Engineer: The target is a TonB-dependent receptor from Pseudomonadota: MRAQSHASLHDFTVDIAFFSGGEQYATQSYTLRASTWFSAEQQALQMSINSVYDNPRIPDLSRSATVRSV

The starting antibody Fv, numbered sequentially along each chain, is: VH: QVQLQESGAGLVKPSETLSLTCGVAGGSIWLVHDSWIRQPPGKGLEWIGEIMSSGTTNYNPSLKSRVTISVDTSKSQFSLKLSSVTAADTAVYYCARADLRRPTGLALEYWGQGTLVTVSS VL: DIQMTQSPSILSASVGDRVTITCRASQSIYVFLAWYQQKPGKAPTLVIYNATNLHSGVPSRFSGTESGTEFTLTISSLQPDDFATYYCQQVDWTSPTFGQGTKLEIK

Analyst: Every structure and every effect on binding here is a computed prediction, not a measurement.

Engineer: The first round is H:L31→I, with H: marking the heavy chain, L: the light chain and no prefix the target. This CDR-H1 leucine rests against target E23 and Y25. Is the variant a weaker or stronger partner?

Analyst: Weaker, the prediction suggests, so the starting design remains the template for the next replacement. The isoleucine cannot be placed with confidence. It branches closer to the backbone than leucine, so shape may matter here as well as hydrophobicity.

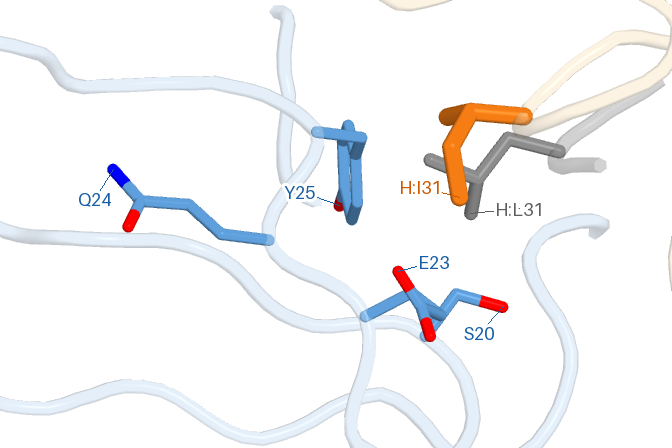
H:L31→I near target E23 and Y25, with the old side chain gray, the new one orange and target residues blue. These views use one predicted model apiece and draw its polar contacts as dashes; the text counts only contacts that most of the models share.

Engineer: Suppose L:D92→Y goes into CDR-L3, where the aspartate lies against target P56. What happens to binding?

Analyst: Predicted binding increases greatly, and this becomes the template. The tyrosine also contacts P56, and an aromatic face probably suits the proline ring better than a carboxylate does. The gain comes even though L:Y30 loses its hydrogen bond and packing with target N50, and L:W93 loses its backbone hydrogen bond to R57.

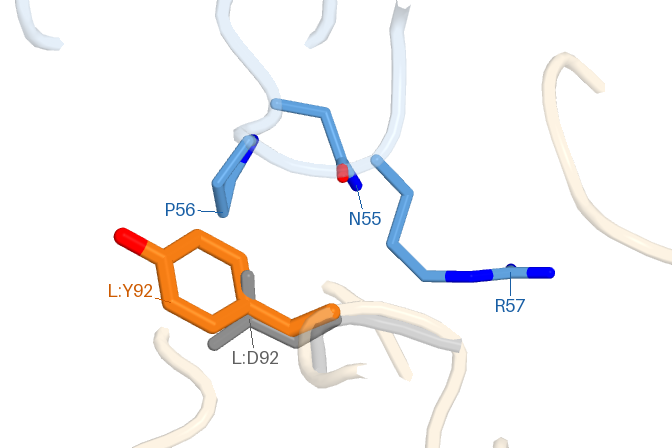
L:D92→Y beside target N55, P56 and R57.

Engineer: In the same loop, L:P96 sits against target R57. Does the L:P96→M variant retain less affinity than the template?

Analyst: Yes, it is predicted to retain less, so the proline stays. Methionine still reaches R57, so the contacts alone don't explain the drop. Proline's rigidity may help hold CDR-L3 in shape.

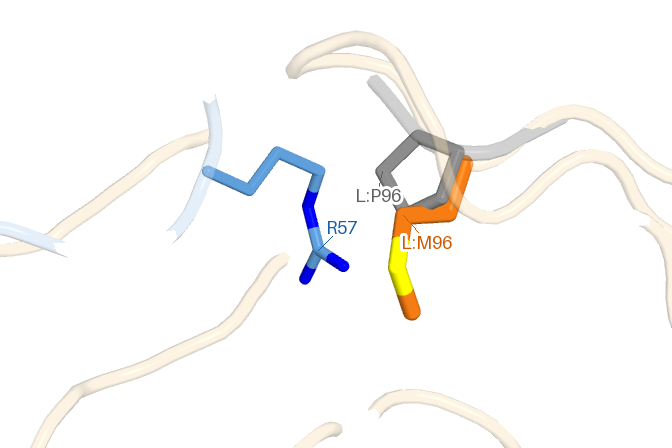
L:P96→M beside target R57.

Engineer: H:H33 in CDR-H1 only grazes target R57 and P59. Does H:H33→Y outperform the template at binding?

Analyst: No, they are predicted to perform alike, and the histidine stays. Tyrosine adds a hydrogen bond to the R57 backbone, but that may only repay the cost of taking both polar groups away from water.

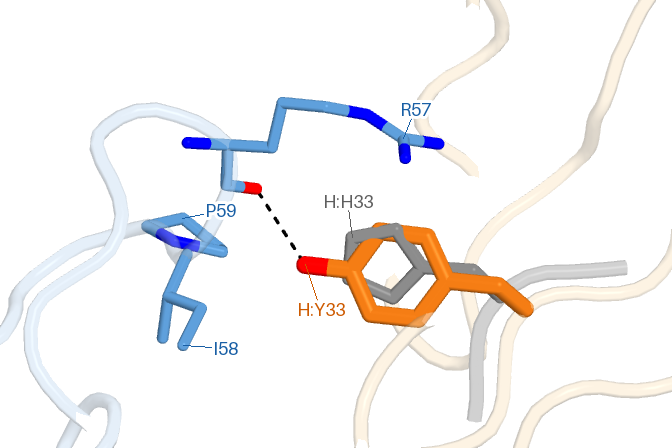
H:H33→Y with target R57, I58 and P59.

Engineer: Back to the leucine against target E23 and Y25. Does H:L31→Y make a weaker or stronger partner?

Analyst: Much weaker, by prediction, and the template is unchanged. The tyrosine has no reliable modelled position. With both an isomer of leucine and a larger ring faring worse, I infer that the site favors leucine's particular size and shape.

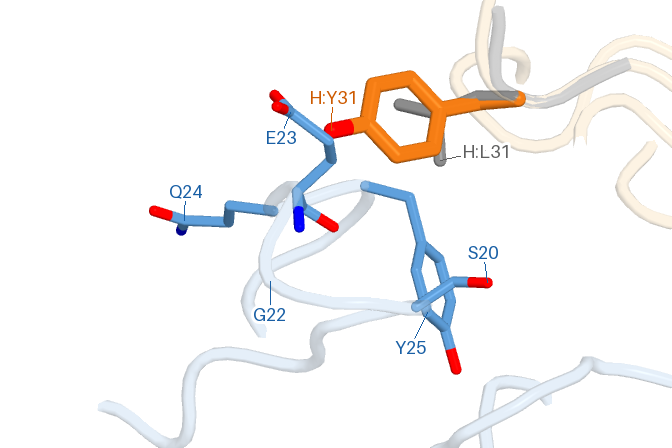
H:L31→Y, laid onto the earlier design's pose, near target S20, E23, Q24 and Y25.

Engineer: Take H:M52→Y/H:L100→I together. The CDR-H2 methionine contacts target P59, and the CDR-H3 leucine contacts Y25 and I58. What happens to binding?

Analyst: Computed binding stays about level, so neither is carried forward. Both new residues keep those contacts, and the tyrosine adds a hydrogen bond to target S20. Each replacement could be neutral, or their effects could cancel.

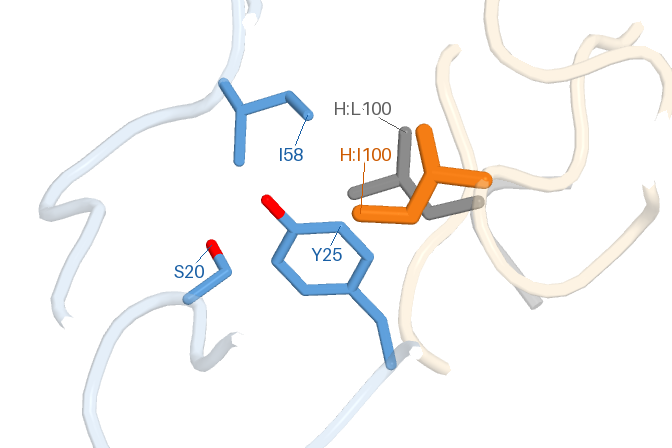
H:L100→I with target S20, Y25 and I58.

Engineer: L:V31 in CDR-L1 just brushes target V52. Does L:V31→T retain less affinity than the template?

Analyst: Yes, far less in the prediction, so valine stays. Threonine brushes V52 too, and L:W93 even gains contact with P56, so the contacts don't account for the loss. Perhaps a hydroxyl in place of a methyl group unsettles the loop.

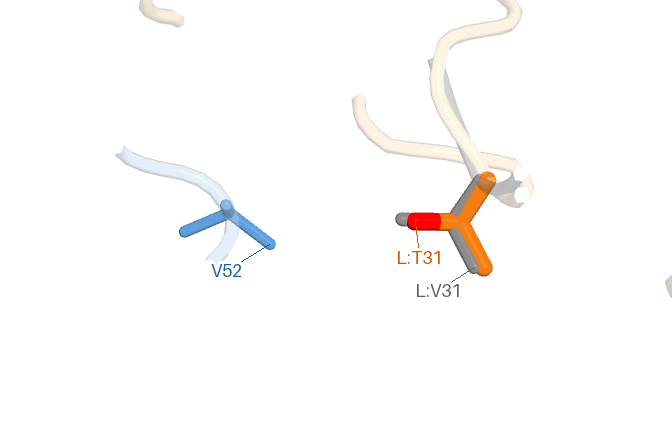
L:V31→T beside target V52.

Engineer: L:P96→Q again replaces the proline that lies against target R57. Does it outperform the template?

Analyst: No, it is predicted to underperform by a wide margin and is dropped. Yet glutamine keeps the packing and hydrogen-bonds to R57, while H:L106 also gains contact with that arginine. Both a nonpolar and a polar flexible side chain fall short here, which suggests that proline's restraint on the backbone is worth more than added contacts.

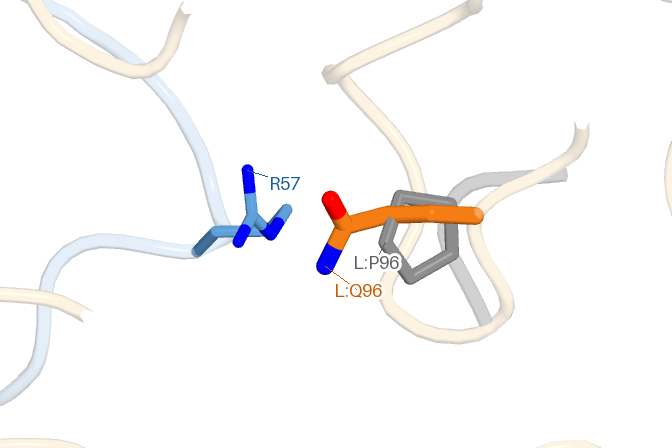
L:P96→Q beside target R57.

Engineer: H:W30 in CDR-H1 has no consistent contact with the target. Is the H:W30→S variant a weaker or stronger partner?

Analyst: Stronger, it appears from the prediction, and it becomes the template. Serine hydrogen-bonds to target E23, and H:R101 in CDR-H3 gains a salt bridge to the same glutamate. Trading the bulky indole for a small hydroxyl probably lets both polar partners gather around this acidic strand residue.

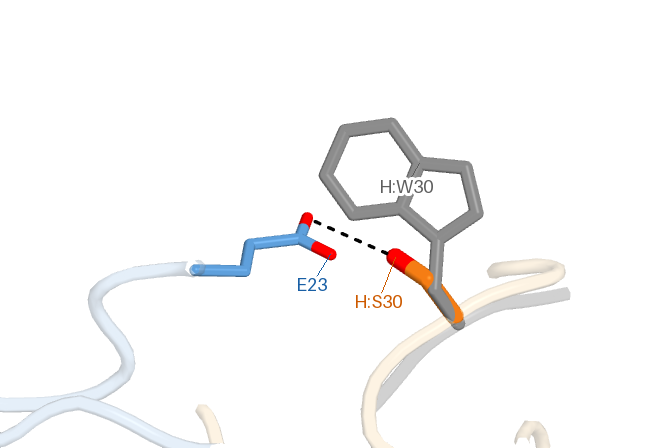
H:W30→S beside target E23.

Engineer: Now consider H:L31→P/L:F32→W. The leucine meets target E23 and Y25, while the CDR-L1 phenylalanine meets V52 and N55. What happens to binding?

Analyst: Expected binding decreases sharply, and neither is kept. Neither new residue can be positioned confidently. Proline could distort CDR-H1, and tryptophan could crowd the target loop. The earlier losses at H:L31 make the proline a suspect, but this round cannot separate the two.

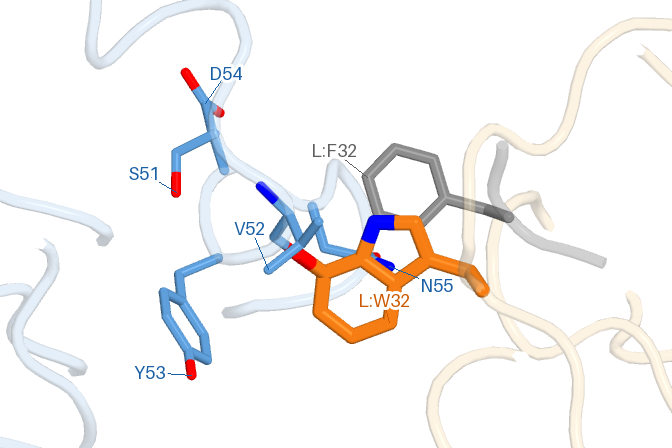
L:F32→W with the target stretch from S51 to N55.

Engineer: L:T94 in CDR-L3 makes only glancing contact with target R57. Does L:T94→A retain less affinity?

Analyst: No, its predicted affinity is about the same, and the template stands. Alanine is just as marginal to R57, so the threonine hydroxyl seems to contribute little.

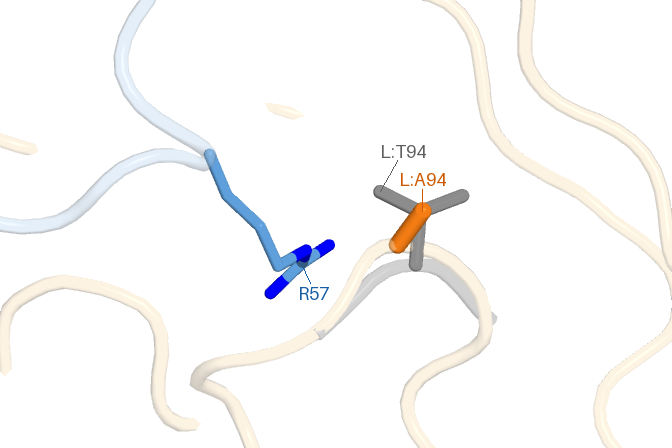
L:T94→A beside target R57.

Engineer: Next is H:H33→F/L:Y30→R. The histidine skims target R57 and P59, and the CDR-L1 tyrosine has no stable contact in this template. Does the pair outperform it?

Analyst: Yes, it is predicted to outperform, and both replacements join the template. The phenylalanine only skims R57, I58 and P59. The arginine lies against target N50 and hydrogen-bonds to the backbone of N50, S51 and D54. Its several donors plausibly suit the carbonyls exposed where the target's helix gives way to a loop, though neither replacement is tested alone, so neither can take the credit.

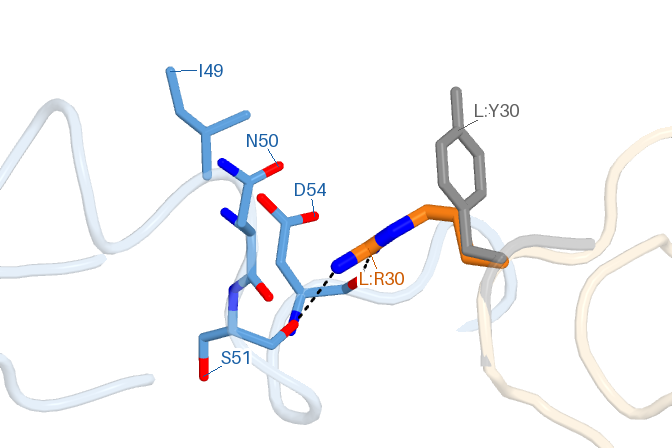
L:Y30→R with target I49, N50, S51 and D54.

Engineer: In CDR-H3, H:L100 nestles against target Y25 and I58, and H:R101 forms the salt bridge with E23. Does H:L100→F/H:R101→F make a weaker or stronger partner?

Analyst: Far weaker, as modelled, so the template keeps both residues. The placement of both rings is uncertain. Phenylalanine cannot form the salt bridge, and it may also be too large for the leucine's site. Either or both could be responsible.

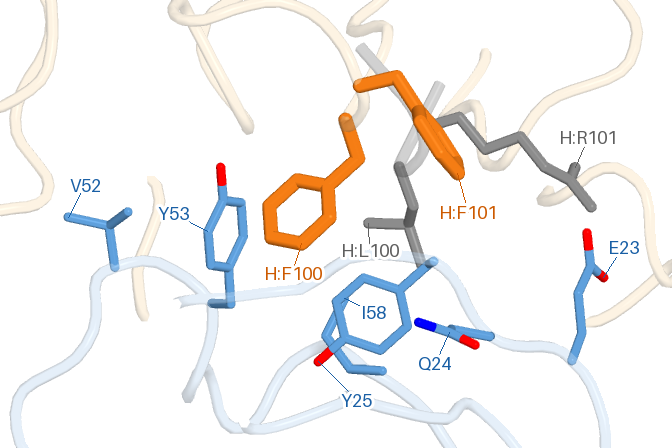
H:L100→F/H:R101→F with target E23, Q24, Y25, V52, Y53 and I58.

Engineer: Suppose H:M52→Y/L:W93→S is introduced. The methionine rests on target P59, and the CDR-L3 tryptophan hardly reaches R57. What happens to binding?

Analyst: Predicted binding stays roughly put, and neither is adopted. Tyrosine again keeps P59 and hydrogen-bonds to S20. The serine makes a backbone hydrogen bond to R57, which also gains contact with H:L106. The tyrosine now appears in two neutral pairs, so it seems tolerated, with no sign that the extra bonds pay off.

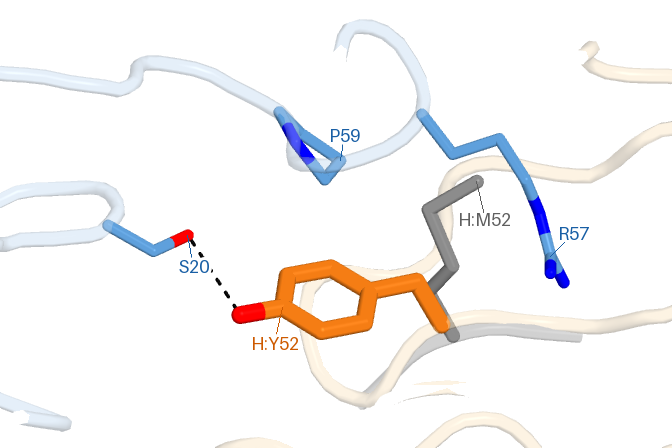
H:M52→Y with target S20, R57 and P59.

Engineer: L:F32→L replaces the ring that lies against target V52 and N55. Does this variant retain less affinity?

Analyst: Yes, it is computed to retain less, and phenylalanine stays. Leucine keeps V52 but loses N55, probably because it lacks the breadth to cover both. Gains elsewhere do not make up the difference: L:R30 bonds to the backbone of target I49, while R57 picks up packing from H:L106 and a backbone hydrogen bond from L:V91.

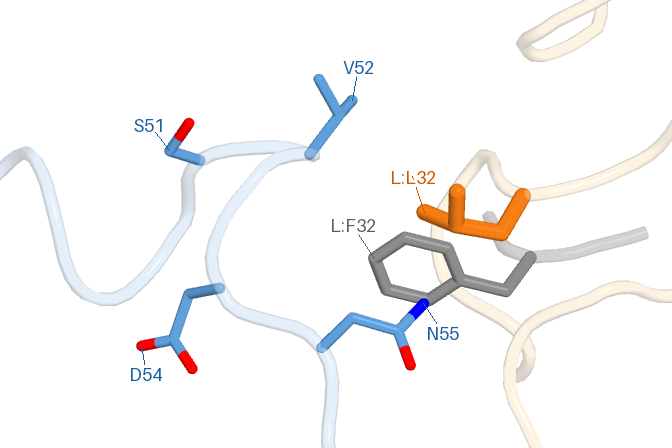
L:F32→L with target S51, V52, D54 and N55.

Engineer: Which design ranks highest overall?

Analyst: The one carrying H:W30→S/H:H33→F/L:Y30→R/L:D92→Y. It is predicted to bind far better than the start, with a confidently modelled interface. Its sequence is: VH: QVQLQESGAGLVKPSETLSLTCGVAGGSISLVFDSWIRQPPGKGLEWIGEIMSSGTTNYNPSLKSRVTISVDTSKSQFSLKLSSVTAADTAVYYCARADLRRPTGLALEYWGQGTLVTVSS VL: DIQMTQSPSILSASVGDRVTITCRASQSIRVFLAWYQQKPGKAPTLVIYNATNLHSGVPSRFSGTESGTEFTLTISSLQPDDFATYYCQQVYWTSPTFGQGTKLEIK

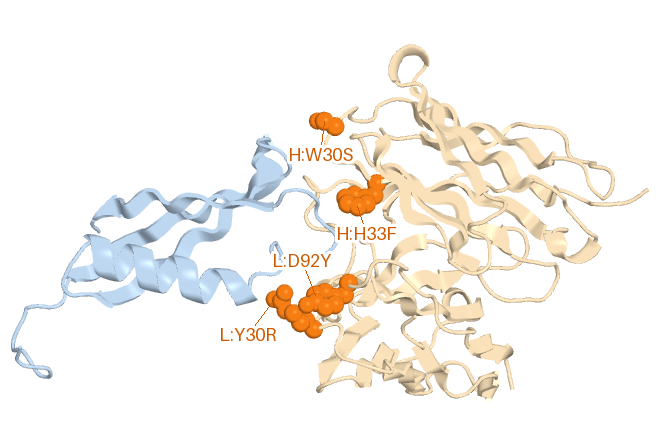
The whole final complex, with the target pale blue, the binder pale orange and the side chains that differ from the start as orange spheres.

Engineer: What does this target want from a binder?

Analyst: Along the target loop from S51 to P59, the predictions favor well-fitted packing with a few polar anchors. The clearest gain is the aromatic L:Y92 against P56. L:F32 spans V52 and N55, and the rigid L:P96 meets R57. L:R30 offers hydrogen bonds to the backbone around target N50, though its benefit is seen only together with H:F33. H:M52 covers P59, where tyrosine also seems acceptable. The salt bridge from H:E50 to R57, the contacts of H:L106 and L:V91 with N55, and that of L:N50 with V52 complete this patch, but no round tests them.

On the target strand, the predictions favor leucines at H:31 and H:100 against Y25, with the small polar H:S30 and the positive H:R101 engaging E23.

They argue against isoleucine or tyrosine at H:31, flexible side chains at L:96, threonine at L:31, leucine at L:32, the pair H:L31→P/L:F32→W, and paired phenylalanines at H:100 and H:101. An extra hydrogen bond is not enough reason to accept a replacement, since several variants gain one with no rise in predicted binding.